A tyrosine sits amid the helices of the target site, with aliphatic side chains beside it and charged and polar ones around the rim. The target is a DUF1318 domain-containing protein from Alphaproteobacteria, possibly just one domain of it, and the binder is a helical minibinder of 79 residues. Every structure and binding outcome here comes from prediction, and none from measurement.

Target sequence: MKKFIQTTLMAAIITGFAIGSAFAMDLSSAKSSGLIGEKPNGLVEATLPNPSADITDLVNTTNAGRLDVYKQMADKQAIPLKEVQAIAAQKIYDLAQPGEFLMKNGKWVKK

Starting binder: SNMTKEEVEKFAEEVLKELKEALKKAKTVKEAQDIAFETLDYVKEHLEGRDYRQLLRKVLEPAFEFIFKNFMLGNEENQ

Folding the sequences together gives this model.
């Protein structure tokens, strides 16, 4: 079998969330508390109307980071962004913990 | 493609095995993405059309599973 993967990249991408999240709930806690749920497009959404500013910011920050990953994958492979998002969503749904909210048929359903 | 269906399946198994082993060494989202991209570049050298598109999905699935499990679902193992 030929070896075909030789990527050794040491790019130090410092995710600054450790500095900026000293006052806010993280995504794992928001999902376990039922305040944020996963959608079939691989993005998150607040589960309740009129979410707090902290939940709104967490949703926006999470979705921006996820879309960056999805767009890079879609662009590099010349495939529709929506197809990439659907593949990612399937894996996100598989990985969700018991009690976390997933959107199914337009409704929030606990895993 | 010059490959039979059985040859494509064996090729896909070998590709996915090597991909999953390489992903275990990735320490960042970018490294995991680059591993997936190198894998798909390799697949493109051997497959085209429907066979390529089908294996593309099978490459993206474990890549996303790894990326989300380790980096993007709320820090469950950064702890």
């Amino acid at each position: 079998m030929k070896k075909f993967i030789q990527t050794t990249l040491m790019a130090a991408i410092i995710t600054g969330f450790a500095i900026g999240s000293a006052f806010a709930m993280d995504l794992s806690s928001a999902k376990s508390s039922g305040l944020i749920g996963e959608k079939p497009n691989g993005l998150v959404e607040a589960t309740l109307p009129n979410p707090s500013a902290d939940i709104t910011d967490l949703v926006n920050t999470t979705n921006a980071g996820r879309l960056d990953v999805y767009k890079q994958m879609a662009d590099k492979q010349a495939i529709p962004l929506k197809e990439v998002q659907a593949i990612a969503a399937q894996k996100i749904y598989d990985l969700a913990q018991p009690g976390e909210f997933l959107m199914k048929n337009g409704k929030w359903v606990k895993k | 493609s010059n490959m039979t269906k059985e040859e494509v399946e064996k090729f896909a198994e070998e590709v996915l095995k090597e991909l999953k082993e390489a992903l275990k060494k990735a320490k960042t989202v970018k490294e995991a993405q680059d591993i997936a991209f190198e894998t798909l570049d390799y697949v493109k050298e051997h497959l085209e059309g429907r066979d390529y598109r089908q294996l593309l999905r099978k490459v993206l699935e474990p890549a996303f599973e790894f990326i989300f499990k380790n980096f993007m679902l709320g820090n469950e193992e950064n702890q």

Each mutant is built on the running best and compared with it, beginning with the starting binder.

## Mutant 1: proline at position 72

Met72 to Pro makes predicted binding much weaker. In the loop after the binder's third helix, Met72 lies against target Arg66 and Val69. Proline keeps no stable contact, and the binder shifts, with its Glu65 gaining a salt bridge to target Lys91 and its Leu73 meeting target Arg66. In this setting, those gains apparently cannot offset the lost packing. The substitution is dropped.

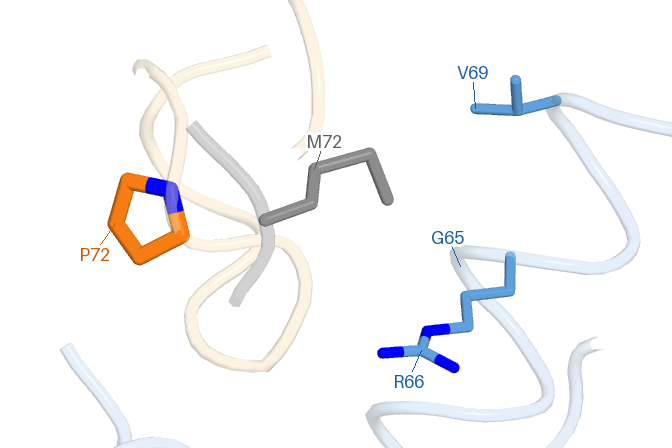
Met72 to Pro near target Gly65, Arg66 and Val69, with the old side chain gray, the new one orange and target residues blue. The close-ups each come from a single predicted structure, whose polar contacts are dashed; the discussion ignores those that don't recur across predictions.

## Mutant 2: positions 30 and 73

With Lys30 to Trp and Leu73 to Gln, the binder appears to bind the modelled target far less tightly. Lys30, in the second helix, has no lasting target contact, while Leu73 nestles against target Ile92 and Leu95. The mutant cannot be placed reliably, so its contacts are unknown. A polar amide may suit those greasy neighbors poorly, but the tryptophan could also be responsible. Neither is kept.

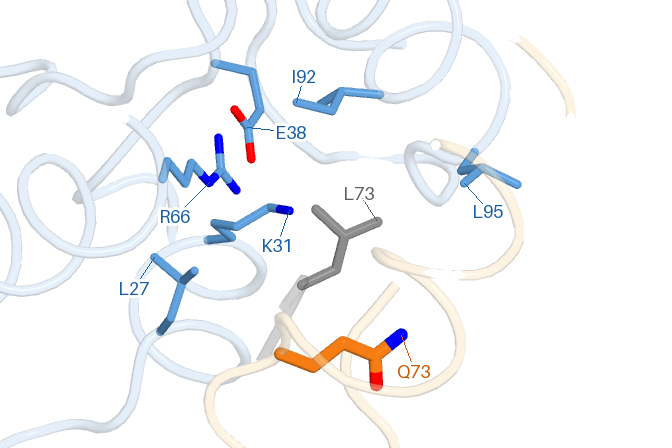
Leu73 to Gln, with target Arg66, Ile92 and Leu95 among the residues shown.

## Mutant 3: serine at position 65

As a result of Glu65 to Ser, predicted affinity decreases sharply. From the third helix, Glu65 rests on target Lys91 and Leu95, whereas serine reaches only Lys91. Glutamate offers methylene groups for packing as well as a charge, and the loss of that reach is a plausible cause. Glu65 stays.

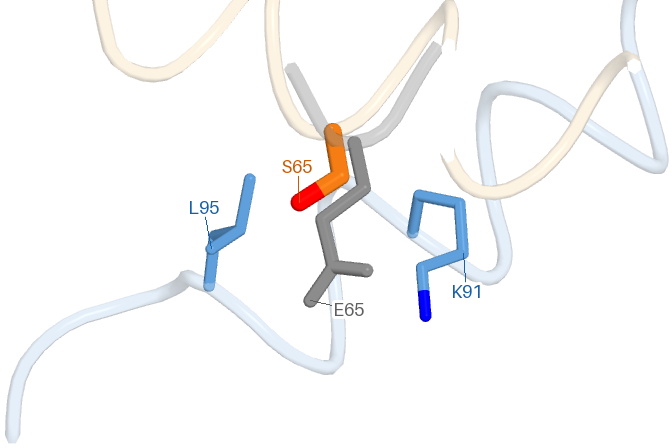
Glu65 to Ser beside target Lys91 and Leu95.

## Mutant 4: phenylalanine at position 73

The short version for Leu73 to Phe: likely much worse binding, by prediction. The ring leaves target Ile92 and Leu95 for target Arg66, and binder Met72 picks up target Gly65. Since both side chains are hydrophobic, shape is the probable problem: a broad, rigid ring may not fit where leucine does. The running best is unchanged.

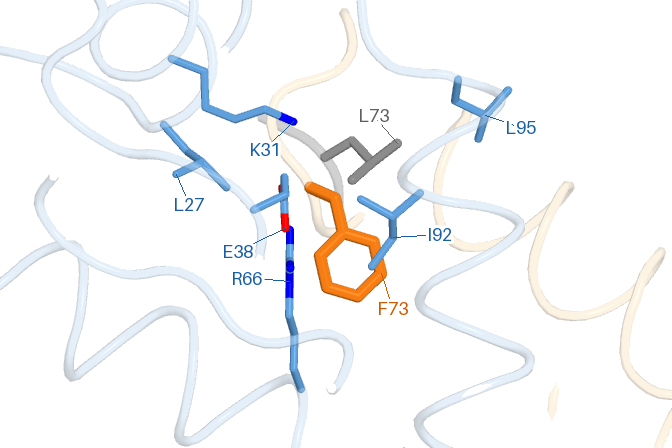
Leu73 to Phe near target Arg66, Ile92 and Leu95.

## Mutant 5: positions 19 and 73

Leu19 to Ile together with Leu73 to Arg makes computed binding far weaker. In the first helix, Leu19 only grazes target Ile5, and isoleucine loses even that. Arg73 trades packing on target Ile92 and Leu95 for a hydrogen bond to the Leu95 backbone, and brings its positive charge close to target Lys31. The binder also moves. Repulsion and lost packing could both contribute, though the substitutions are not tested separately. Both are discarded.

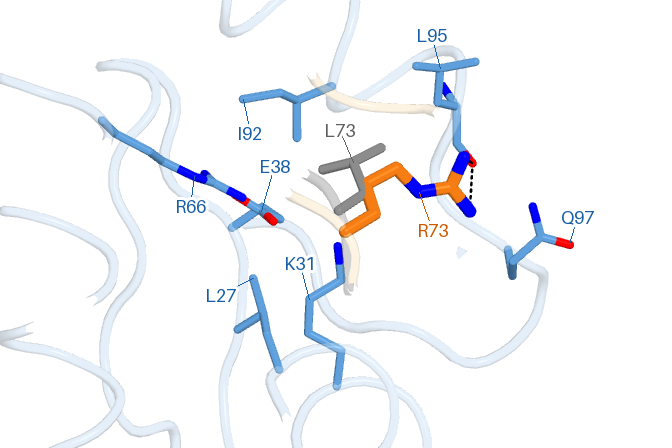
Leu73 to Arg near target Lys31, Ile92 and Leu95.

## Mutant 6: positions 14 and 65

With Glu14 to Gln and Glu65 to Asp, the binder is predicted to hold the target much less tightly. Position 14, in the first helix, touches target Met1 either way. Asp65 keeps target Lys91 but misses Leu95, just as serine does, which suggests that charge cannot replace length here, although Gln14 may share the blame. New contacts from binder Glu18 to target Met1 and binder Phe37 to target Gln72 bring no rescue, and the pair is dropped.

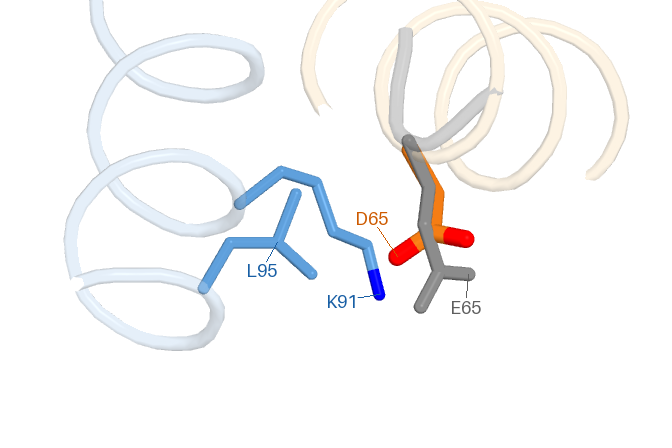
Glu65 to Asp beside target Lys91 and Leu95.

## Mutant 7: positions 61 and 68

As a result of Glu61 to Lys and Phe68 to Met, expected affinity falls steeply. Both sit in the third helix, Glu61 against target Lys91 and Phe68 among target Arg66, Tyr70 and Ile92. No dependable model of the complex emerges. Lysine might repel Lys91, and methionine might cover the tyrosine's patch less well than a ring, but this mutant cannot distinguish the two. Neither carries forward.

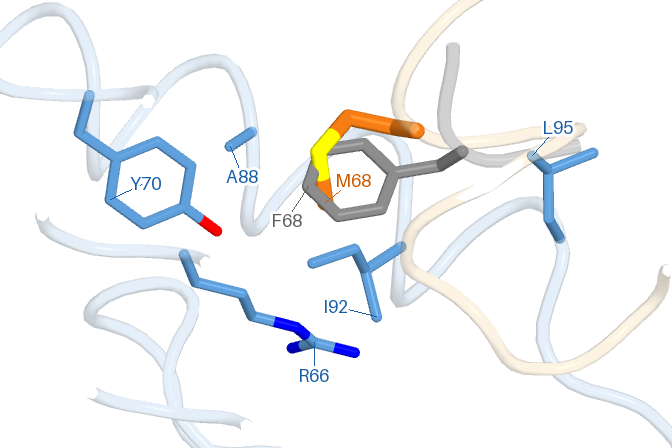
Phe68 to Met near target Arg66, Tyr70 and Ile92.

## Mutant 8: positions 35 and 57

The short version for Ile35 to Thr with Arg57 to Asn: the prediction is much worse binding. Ile35, in the second helix, contacts target Ile5, and threonine does not. Arg57, in the third, forms a salt bridge with target Glu83 and lies along Ile87, while the short, neutral asparagine hardly reaches either. Either loss could outweigh the new contact between binder Gln33 and target Val69. The starting binder remains the running best.

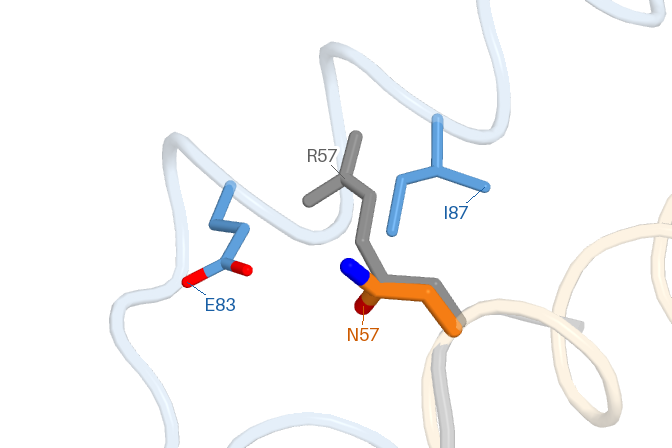
Arg57 to Asn opposite target Glu83 and Ile87.

## Mutant 9: positions 30 and 73 revisited

Lys30 to Arg with Leu73 to Met makes predicted binding stronger. Arg30 reaches target Ile13, where lysine has no stable partner. Binder Met73 keeps leucine's contact with target Ile92, though not with Leu95. Being hydrophobic and flexible, methionine may settle where phenylalanine cannot, but the gain could equally come from Arg30. Both enter the running best.

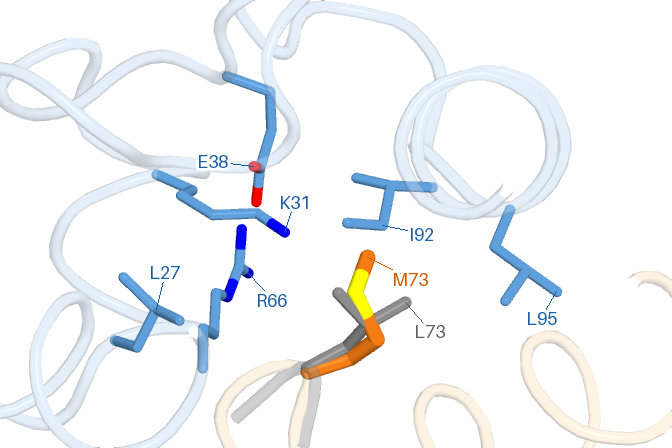
Leu73 to Met near target Arg66, Ile92 and Leu95.

## Mutant 10: leucine at position 39

With Thr39 to Leu, the binder appears far more loosely bound in the prediction. Thr39, in the second helix, touches target Phe4, but leucine finds no consistent partner. Binder Glu18 and Tyr42 also lose Phe4, and binder Ala22 loses target Ile5. The larger side chain may dislodge the target's N-terminal segment, at a cost that a new hydrogen bond from binder Gln33 to the target Val69 backbone does not repay. Thr39 stays.

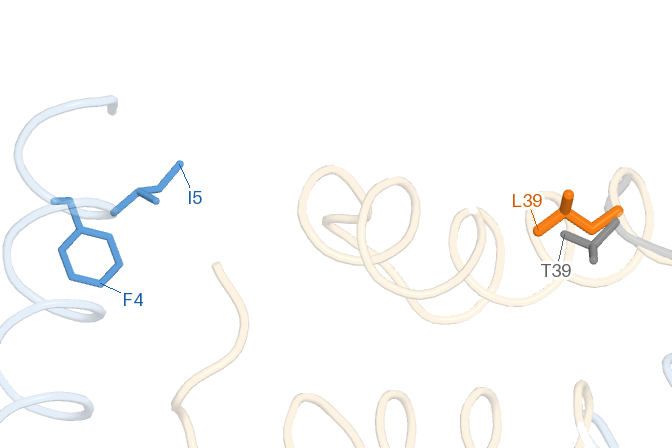
Thr39 to Leu near target Phe4 and Ile5.

## Mutant 11: glutamines at positions 57 and 73

As a result of Arg57 to Gln and Met73 to Gln, computed affinity drops a long way. The pair removes the charge that bridges to target Glu83 and the hydrophobic side chain resting on target Ile92. The complex is too uncertain to read new contacts from. Both mutants with Gln73 end this way, which casts suspicion on it, although it never appears alone. The pair is discarded.

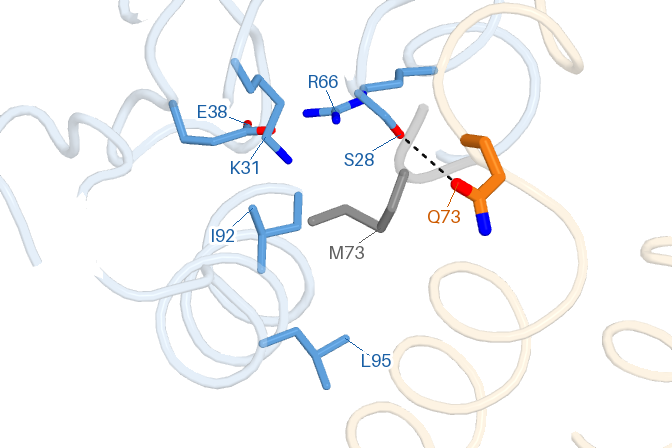
Met73 to Gln near target Arg66, Ile92 and Leu95.

## Mutant 12: aspartate at position 37

The short version for Phe37 to Asp: likely better binding, as modelled. From the second helix, Phe37 leans on target Met73 and Lys76. Aspartate still lies against Lys76, adds a salt bridge to it, and hydrogen bonds to target Gln72, with a backbone hydrogen bond to target Gln77 as well.

The neighbors adjust too. Binder Asp41 and Lys44 replace Tyr52 as hydrogen-bond partners of Gln77, and binder Gln33 bonds to the target Val69 backbone. This polar rim seems better served by a complementary charge than by a ring. Asp37 joins the running best.

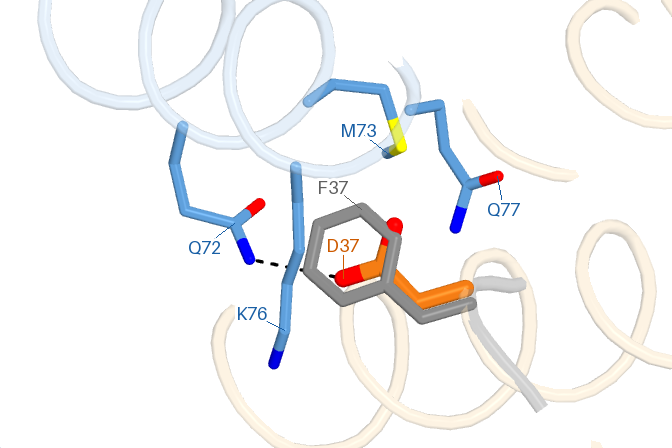
Phe37 to Asp among target Gln72, Met73, Lys76 and Gln77.

## Mutant 13: positions 33 and 72

Gln33 to Leu with Met72 to Pro makes predicted binding stronger. In the second helix, Gln33 hydrogen bonds to target Gln72 and the Val69 backbone, and touches target Met73. Leucine instead packs against Val69 and Gln72. Pro72 exchanges methionine's packing on target Arg66 and Val69 for a backbone hydrogen bond to Arg66.

The binder repositions: its Asp34 forms a salt bridge with target Lys76, its Phe68 reaches Val69 and its Met73 meets target Leu27, while its first helix loses contacts with target Met1 and Phe4. Proline alone fares badly in the starting binder, so its effect may depend on context, perhaps because Leu33 now covers Val69. Neither substitution can be credited alone, and both are kept.

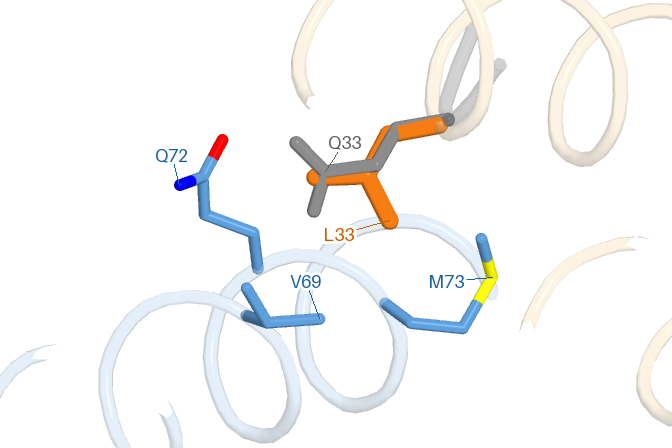
Gln33 to Leu beside target Val69, Gln72 and Met73.

## Mutant 14: glycine at position 69

With Lys69 to Gly, the binder is expected to bind about as tightly as before. Lys69, late in the third helix, rests on target Leu95, which glycine merely brushes. Binder Phe64 meanwhile gains target Lys91. Either the lysine contributes little or the new contact compensates. The running best keeps Lys69.

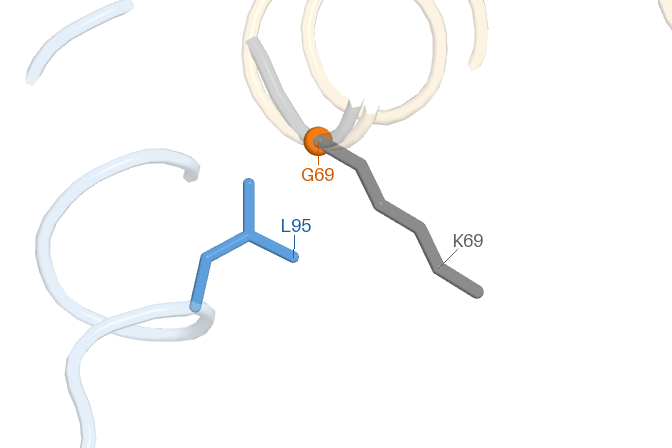
Lys69 to Gly near target Leu95, with the old binder laid onto the new pose.

## Mutant 15: positions 57 and 61

As a result of Arg57 to Gln and Glu61 to Thr, predicted affinity decreases. Gln57 stays against target Ile87 and hydrogen bonds to Gln90, but the salt bridge to Glu83 is gone. Thr61 still touches target Lys91, without glutamate's opposite charge, and binder Phe68 loses target Val69. Weaker charge pairing is a reasonable explanation, though its split between the positions is unknown. Neither is kept.

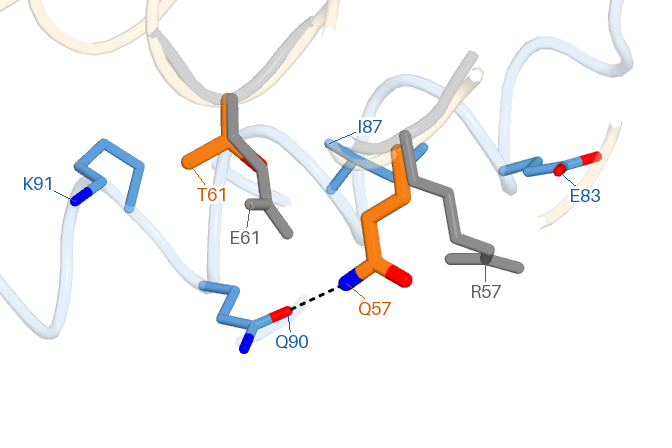
Arg57 to Gln and Glu61 to Thr near target Glu83, Ile87, Gln90 and Lys91.

## Mutant 16: tyrosines at positions 64 and 74

The short version for Phe64 to Tyr with Gly74 to Tyr: the model points to much worse binding. Phe64, in the third helix, sits on target Val84, Ile87 and Ala88, and tyrosine swaps Ile87 for target Tyr70. In the loop, Gly74 skims target Gly65, Arg66 and Val69, whereas Tyr74 presses on Val69.

The binder shifts, regaining target Phe4 and adding a salt bridge from its Glu65 to target Lys91, but its Phe68 loses Val69 and its Pro72 loses the bond to Arg66. A hydroxyl in a nonpolar patch or extra bulk in the loop could be responsible. Both are dropped.

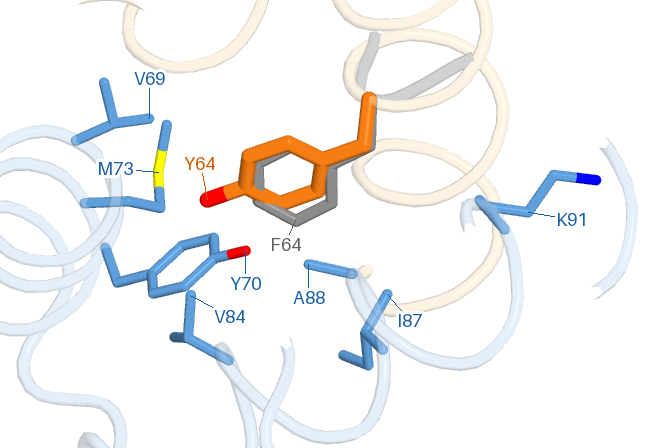
Phe64 to Tyr near target Tyr70, Val84, Ile87 and Ala88, with the old binder laid onto the new pose.

## What the predictions favor

The best design overall is mutant 13, carrying Lys30 to Arg, Gln33 to Leu, Phe37 to Asp, Met72 to Pro and Leu73 to Met. It is predicted to bind far better than the starting binder, with a confidently modelled interface.

Final binder: SNMTKEEVEKFAEEVLKELKEALKKAKTVREALDIADETLDYVKEHLEGRDYRQLLRKVLEPAFEFIFKNFPMGNEENQ

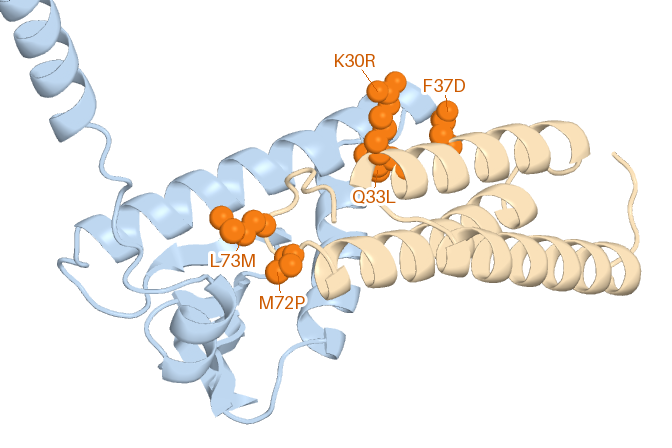
The final complex, with the target pale blue, the binder pale orange and side chains that differ from the start as orange spheres.

The predictions favor a nonpolar center. Binder Phe64 covers target Val84, Ile87 and Ala88, and Phe68 lies against target Tyr70 and Ile92, supported by leucines at binder positions 33, 56 and 60. In the loop, a flexible hydrophobic side chain suits position 73, where methionine ends up against target Leu27, Leu58, Thr61 and Thr62. Proline at 72 is favored only in the later design, alongside Leu33.

Around the rim, they favor complementary polar groups: Asp34 and Asp37 by target Lys76, hydrogen-bond partners at 37, 41 and 44 for target Gln77, Arg57 opposite target Glu83, and glutamates at 61 and 65 beside target Lys91. The Lys69 side chain seems dispensable.

They disfavor serine at 65, leucine at 39 and phenylalanine at 73. On evidence from paired substitutions only, also avoid aspartate at 65, polar or positive side chains at 73, removing the charge at 57, and replacing either central phenylalanine.